Biochemist: Which surface of the target does this 87-residue minibinder cover? The target is MjaVIP, a putative type II restriction enzyme from Methanocaldococcus jannaschii.

Target sequence: MLHFGGFIMEINHISKILEKEREEYIRNKVEEYLKQGFSKDDAVNKANQSWRTYIGHRIQDVIYNLLKKFLKDSGLKVTTDKALNNRNLPEELDKVKRLIAINYGEYLFLPDADVIVYKVENNDIKIIAIISVKNSFRERRFETTYWKLKLKESPVTSHIKVFLATPDKDNEISYKCPNGKPKKMRIILEYELDGIYFLKEDFEETEKAKHFGKIVEDIIEISKKL

Starting binder sequence: SEEEIREKVEELAKRAEEAKDPETVIKIVRRLAEIAEESKDPELVRKIIRELLKIAEKSRDPEMVLEILLILFLLMIERWYERKREE

The two are predicted to dock like this:
């Protein structure tokens, strides 16, 4: 399996620009927080958190738009958990929401799903996959695996594929330990999830852990089996 | 015509370099992306990519830089799938 030659080169260039922008963003935010009266240590912590939130939303937007664009010709539709939380849902999205919701007695929750792929056949809706986007695994490390396990508990949702998309910038799941064994977090995520798609060039590639560029083809193939 | 499209790309690139507000630049960036998406001319697509990278390198607006990089990412993915289909 080989990378896109030109594609990989452009991705590496993009990474350098993003790193430069991160530095500039952090500097500007620290200055902003200092003007608001925060200590230097607090301002730095807030600026780093602000950056992580900002870039996470941008990566989610990329994934949503990419899937929407490339899955359209295959008869697949794409929505987001944000869209499903609107009060006045169109009938189609209301059905999507009901089909993925998990019942906790008096409460109904949506799984942690940034992007949801579904199809409509004969007025029936079938949920194909959900994609969770994680920039970092410092907090809520196994939240995505929890939602996969909950979806498996019901025959109505057990077919739904759960994917993780991540730049894994801090290399928390990309590489093996020095002793040659995969990291515990990588082992659990790869075992429980249906796939991990990396938004970077270098990582330990396996049948379930792939370059993000493969996600469209994989989703299309899955949809044909349903 | 292909010549008219190339002239449009040159015009848009010049306007993006001269524009002062991020909203105008983002609109131009999106228009360049649309031209690249619809184009069957690999030379034109490469030229548009270079122009988008120039805009990103000169910009002091982090949101604009990220938008351009996301557009470039989508364009590269799209071109990969188009080549795959032709095989």
């Amino acid at each position: 399996m080989l990378h896109f030659g030109g594609f990989i080169m452009e991705i590496n260039h993009i990474s350098k620009i993003l790193e430069k922008e991160r530095e500039e963003y952090i500097r500007n935010k620290v200055e902003e927080y200092l003007k608001q009266g925060f200590s230097k240590d607090d301002a730095v912590n807030k600026a780093n958190q602000s950056w992580r939130t900002y870039i996470g939303h941008r990566i989610q937007d990329v994934i949503y738009n990419l899937l929407k664009k490339f899955l359209k010709d295959s008869g697949l539709k794409v929505t987001t958990d944000k869209a499903l939380n609107n009060r006045n849902l169109p009938e189609e999205l209301d059905k999507v929401k009901r089909l993925i919701a998990i019942n906790y007695g008096e409460y109904l929750f949506l799984p942690d799903a940034d992007v949801i792929v579904y199809k409509v056949e004969n007025n029936d809706i079938k949920i194909i996959a959900i994609i969770s986007v994680k920039n970092s695994f410092r907090e809520r490390r196994f939240e995505t695996t929890y939602w996969k396990l909950k979806l498996k508990e019901s025959p109505v949702t057990s077919h739904i594929k759960v994917f993780l998309a991540t730049p894994d910038k801090d290399n928390e799941i990309s590489y093996k330990c020095p002793n040659g064994k995969p990291k515990k977090m990588r082992i659990i995520l790869e075992y429980e999830l249906d796939g991990i798609y990396f938004l970077k060039e270098d990582f330990e590639e396996t049948e379930k852990a792939k370059h993000f560029g493969k996600i469209v083809e994989d989703i299309i193939e899955i949809s044909k089996k349903l | 015509s292909e010549e008219e499209i190339r002239e449009k790309v040159e015009e848009l690139a010049k306007r993006a370099e001269e524009a002062k507000d991020p909203e105008t630049v983002i609109k131009i960036v999106r228009r360049l992306a649309e031209i690249a998406e619809e184009s069957k001319d690999p030379e034109l697509v490469r030229k548009i990519i270079r122009e988008l990278l120039k805009i990103a390198e000169k910009s002091r607006d982090p949101e604009m830089v990220l938008e351009i990089l996301l557009i470039l990412f989508l364009l590269m993915i799209e071109r990969w799938y188009e080549r795959k289909r032709e095989e």

Structural biologist: The surface in question is mostly helical, formed by stretches near both ends of the target chain, and mixes hydrophobic and charged side chains. The starting binder has no reliable placement there or elsewhere. All the structures and binding effects here, however plausible, are computed rather than measured.

Biochemist: The first mutant has F73W and I77F, in the binder's fourth helix. What happens?

Structural biologist: The pair is predicted to be neutral, so the starting design remains the running best. Both replacements add aromatic bulk, but the binder still finds no convincing position on the target.

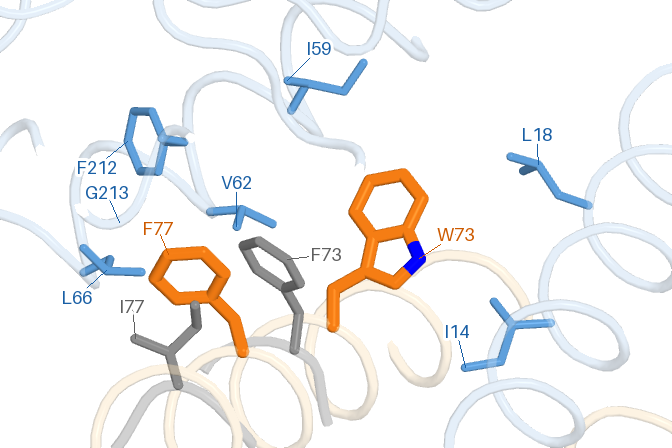
Binder replacements F73W and I77F, with old side chains in gray, new ones in orange, and target residues including I14, V62 and L66 in blue. The close-ups each come from a single predicted structure, whose polar contacts are dashed; the text follows the consensus of the predictions, so the two can differ.

Biochemist: What about L66F and Y81R, on the same helix?

Structural biologist: By the score, this mutant is as poor as the start, and it is dropped. It adds a ring at one position and trades a ring for a positive charge at another, without yielding trustworthy contacts.

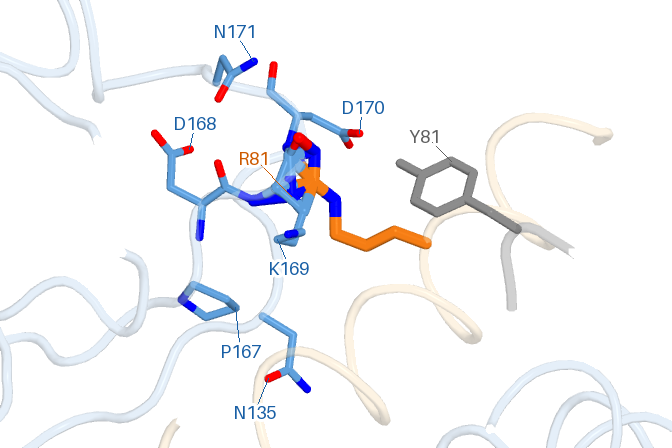
Y81R near target N135, D168 and D170, with the old binder laid onto the new pose.

Biochemist: And F73W, M76L, I77F and K84E together?

Structural biologist: Predicted affinity is unchanged, and the start stays. Even with a branched leucine and a charge reversal joining the two aromatics on the fourth helix, the placement remains uncertain.

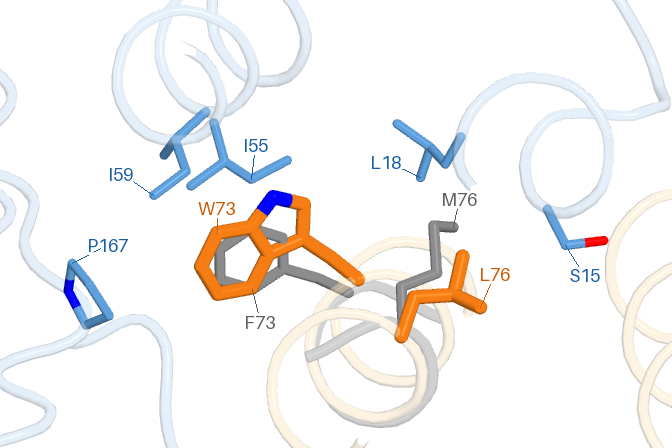
F73W and M76L near target L18, I55 and I59, with the old binder superimposed on the new pose.

Biochemist: What does K84E do alone?

Structural biologist: It is computed to be neutral and is not kept. Reversing this charge near the binder's C-terminus is not enough to define an interface.

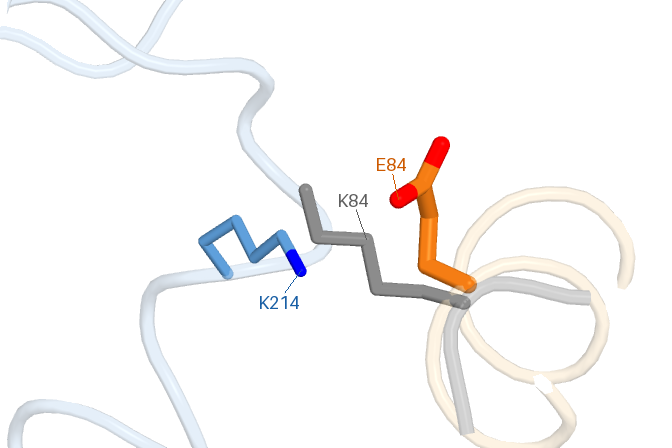
K84E beside target K214, with the old binder laid onto the new pose.

Biochemist: Suppose K84E comes with F73W, R79S and Y81R, all in the fourth helix.

Structural biologist: The mutant is about equally poor by the score, yet it becomes the running best, so all four replacements carry forward. Neither design docks convincingly, and no contact argues for the larger ring or the rearranged charges.

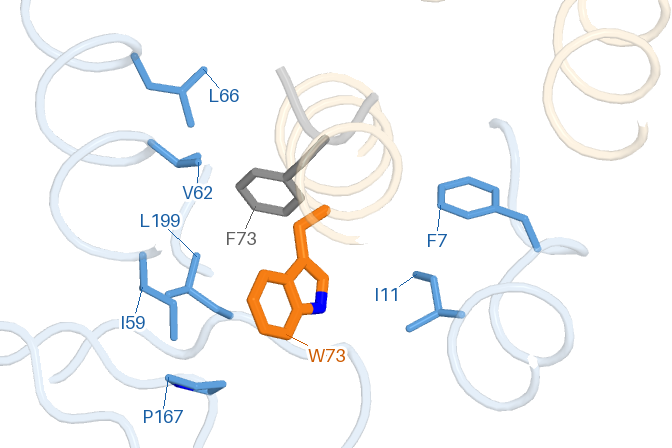
F73W among target residues including F7, I11, V62 and L199.

Biochemist: From there, what about P42V in the third helix, with I77W and W80F in the fourth?

Structural biologist: Predicted affinity stays just as poor, and the running best stands. Removing a proline and moving a tryptophan about one helical turn leaves the binding mode unresolved.

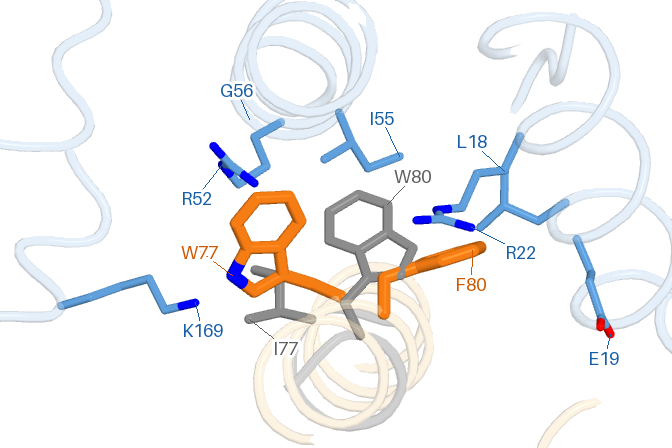
W80F and I77W near target L18, R22 and I55, with the old binder overlaid on the new pose.

Biochemist: How do P62H, E63W, L66W and E67W fare, early in the fourth helix?

Structural biologist: The set is predicted to be neutral and is discarded. Tryptophans offer plenty of surface to bury, but adding them here produces no dependable complex.

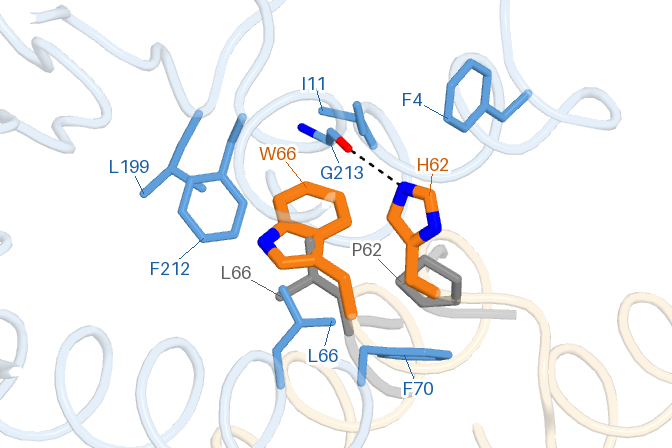
L66W and P62H near target F4, F70 and F212, with the old binder laid onto the new pose.

Biochemist: Next is S59A in a binder loop, with M76L, I77F and E82K in the fourth helix.

Structural biologist: The modelled interface improves greatly, and this becomes the running best. The binder now has a well-defined position. Its L76 rests against target F7, and its F77 sits among target F4, L66, F70, F212, G213 and V216, a hydrophobic pocket suited to a phenyl ring. Binder A59 and K82 make no consistent contact.

That points to L76 and F77, though neither is isolated. Both appear in an earlier mutant without benefit, so they probably depend on the accompanying or inherited replacements.

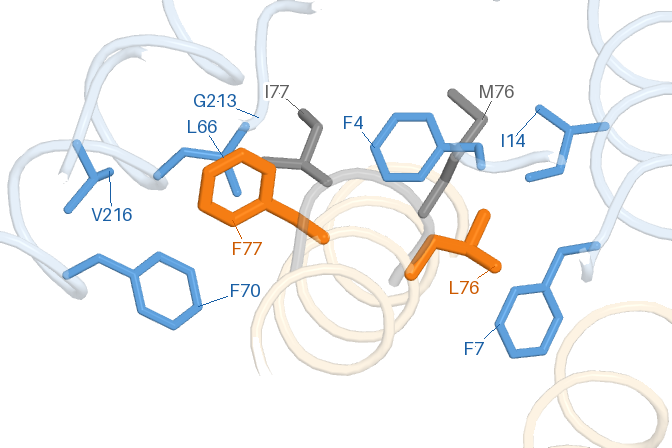
I77F and M76L with target residues including F4, F7, L66, F70 and V216.

Biochemist: What follows from A19S, in a loop, and I49V, in the third helix?

Structural biologist: Predicted affinity falls sharply, and the mutant is rejected. In the running best, binder I49 lies against target F7 and E10, while binder A19 has no lasting contact. The mutant loses its reliable placement altogether. Valine's shorter reach may weaken the packing in this background, but the two replacements are not separated.

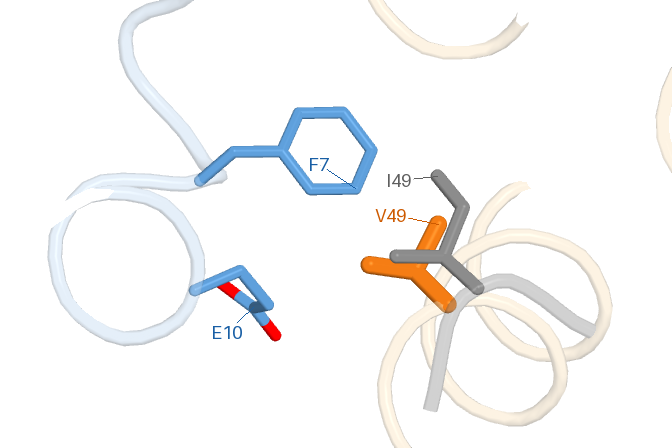
I49V beside target F7 and E10.

Biochemist: And if A19S and I49V come with L66F and S79A, in the fourth helix?

Structural biologist: That mutant is far superior by the score, and all four replacements enter the running best. Binder L66 touches target Y54 and R58, whereas F66 also reaches target L18 and I55. Binder A79 meets target F7 as serine does, but alanine is less polar and favors a helix. Binder V49 keeps target E10 and loses F7, and binder S19 stays out of contact. Elsewhere, binder L74 gains target K69, while binder E63 loses a hydrogen bond to target Y54.

Since A19S and I49V alone are computed to be unfavorable, the gain presumably comes from L66F, S79A or both. Context matters again, because L66F with Y81R does nothing for the starting design.

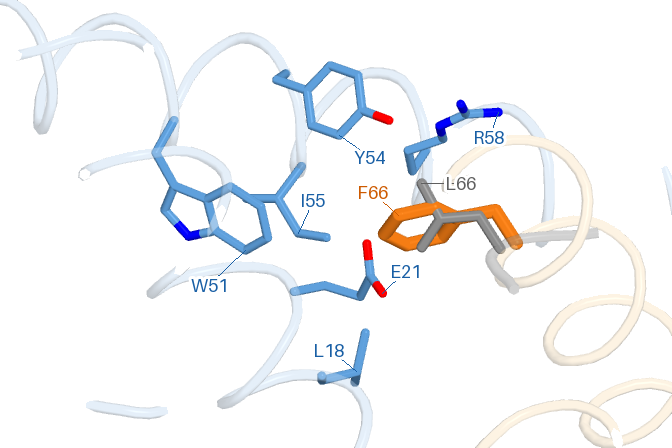
L66F with target residues including L18, Y54, I55 and R58.

Biochemist: What about reverting the loop with S19A, alongside L74M in the fourth helix?

Structural biologist: Predicted affinity hardly moves, so neither is kept. Binder L74 touches target L66 and K69, and the longer, flexible methionine adds target N65. Binder E57 gains target H13 and I17, but binder R46 leaves target F7, and binder R81 loses its salt bridge to target E217. The gains and losses may cancel.

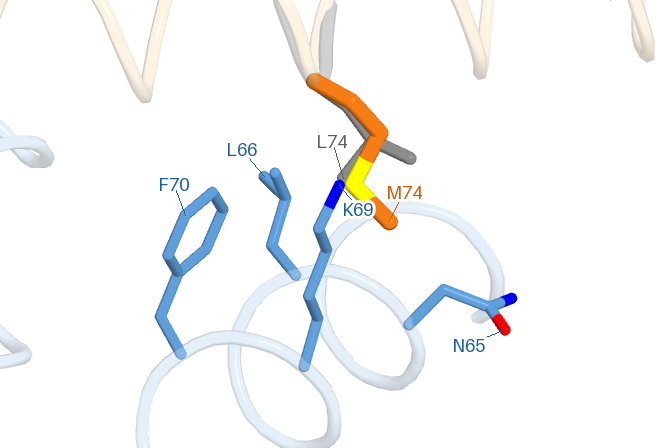
L74M with target N65, L66, K69 and F70.

Biochemist: And L74M paired with V49I, in the third helix?

Structural biologist: This pair is predicted to be slightly beneficial and gives the new running best. Binder I49 regains target F7 while keeping E10, and binder M74 again adds target N65. Binder E57, W73 and F77 pick up target I17, L199 and I215, respectively, while binder W80 loses target F4. As L74M brings no gain alongside S19A, the restored isoleucine is the likelier contributor, though the margin is small.

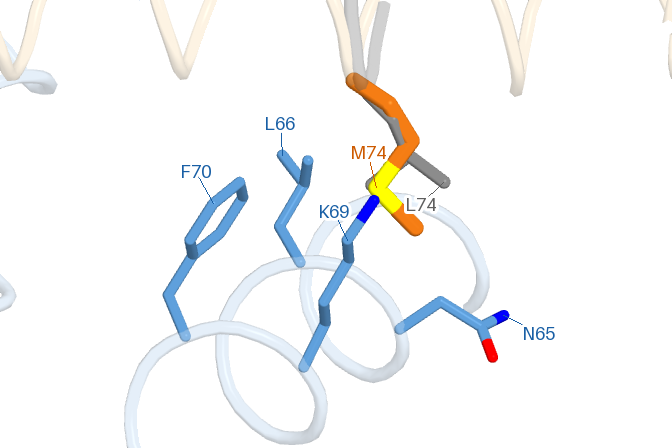
L74M, in the mutant that also has V49I, with target N65, L66, K69 and F70.

Biochemist: What do S19A in the loop and I71L in the fourth helix do?

Structural biologist: They are computed to be neutral and are not carried forward. Neither position engages the target steadily before or after, which probably explains why these conservative replacements matter so little.

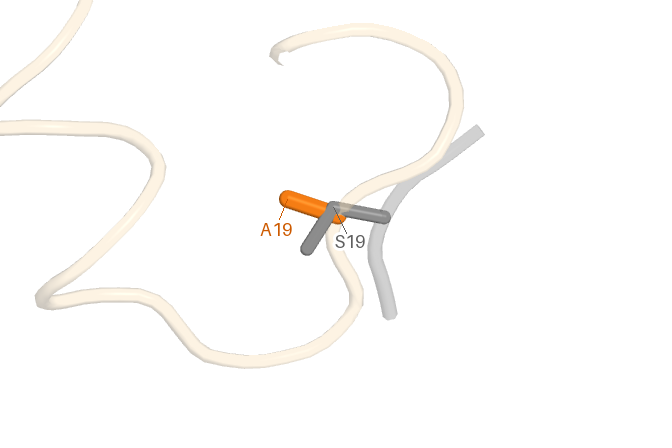
S19A, with no target residue close enough to be drawn.

Biochemist: How about R83T, near the end of the fourth helix?

Structural biologist: It is about level by the score, so arginine stays. Binder R83 forms a salt bridge with target E201 and a hydrogen bond with target H211, and the short threonine makes neither. Binder I49 also loses target F7, and binder W73 loses target I14 and L199. Meanwhile binder W80 gains target L2 and F4, plus a hydrogen bond to the backbone of target H3. Either that compensates, or the lost contacts contribute little.

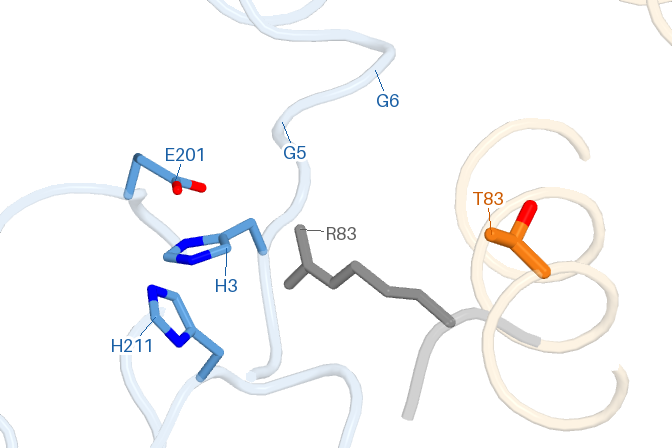
R83T with target residues including H3, E201 and H211.

Biochemist: And F66Y, earlier in that helix?

Structural biologist: The replacement is predicted to be neutral, and phenylalanine stays. Binder Y66 keeps target R58 but gives up L18, Y54 and I55. Binder R60 comes near the like charge of target K20, and binder E57 loses a backbone hydrogen bond with that lysine. These changes sound costly, so the contacts do not explain the outcome.

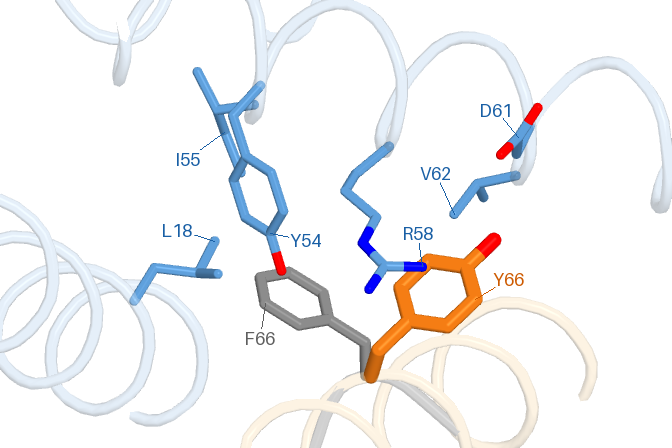
F66Y with target residues including L18, Y54, I55 and R58.

Biochemist: Which design is best overall?

Structural biologist: The one made by V49I and L74M. Its predicted affinity is far above that of the start, and its interface is modelled with confidence. It carries A19S, S59A, L66F, F73W, L74M, M76L, I77F, R79A, Y81R, E82K and K84E, with position 49 back to isoleucine.

Final binder sequence: SEEEIREKVEELAKRAEESKDPETVIKIVRRLAEIAEESKDPELVRKIIRELLKIAEKARDPEMVFEILLILWMLLFEAWRKREREE

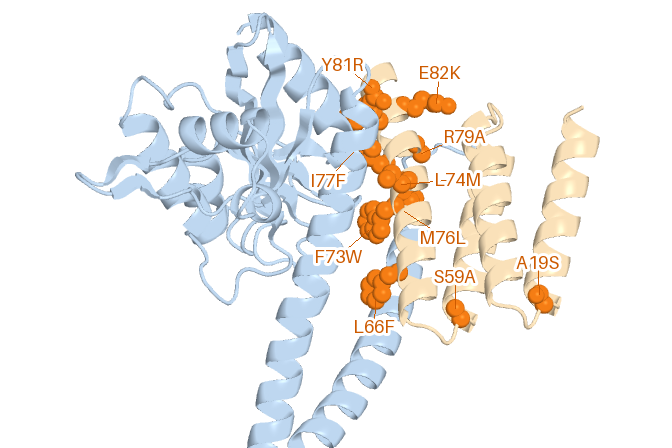
The whole final complex, with the target pale blue, the binder pale orange, and side chains that differ from the start as orange spheres.

Biochemist: So what does this target want from a binder?

Structural biologist: The predictions favor a hydrophobic face on the binder's third and fourth helices. It places aromatic rings at 77, against target L66, F70, F212 and V216; at 73, against target I14, V62 and L199; and at 66, beside target R58, where phenylalanine and tyrosine serve about equally. Aliphatic binder residues I49, L76 and the small A79 surround target F7, while binder W80 covers target I11, L199 and F212. Either leucine or methionine fits at binder position 74.

Around that face, binder E37 pairs with target K69, binder R46 and R50 with target E10, binder E63 with target R58, and binder R81 and R85 with target E217. Their individual worth is unclear, and the salt bridge from binder R83 appears dispensable.

The predictions give no support to adding tryptophans for bulk alone, and they caution against shortening binder I49 together with A19S unless F66 and A79 are present. Above all, they favor combinations, since replacements that do nothing in one background can be part of a large predicted gain in another.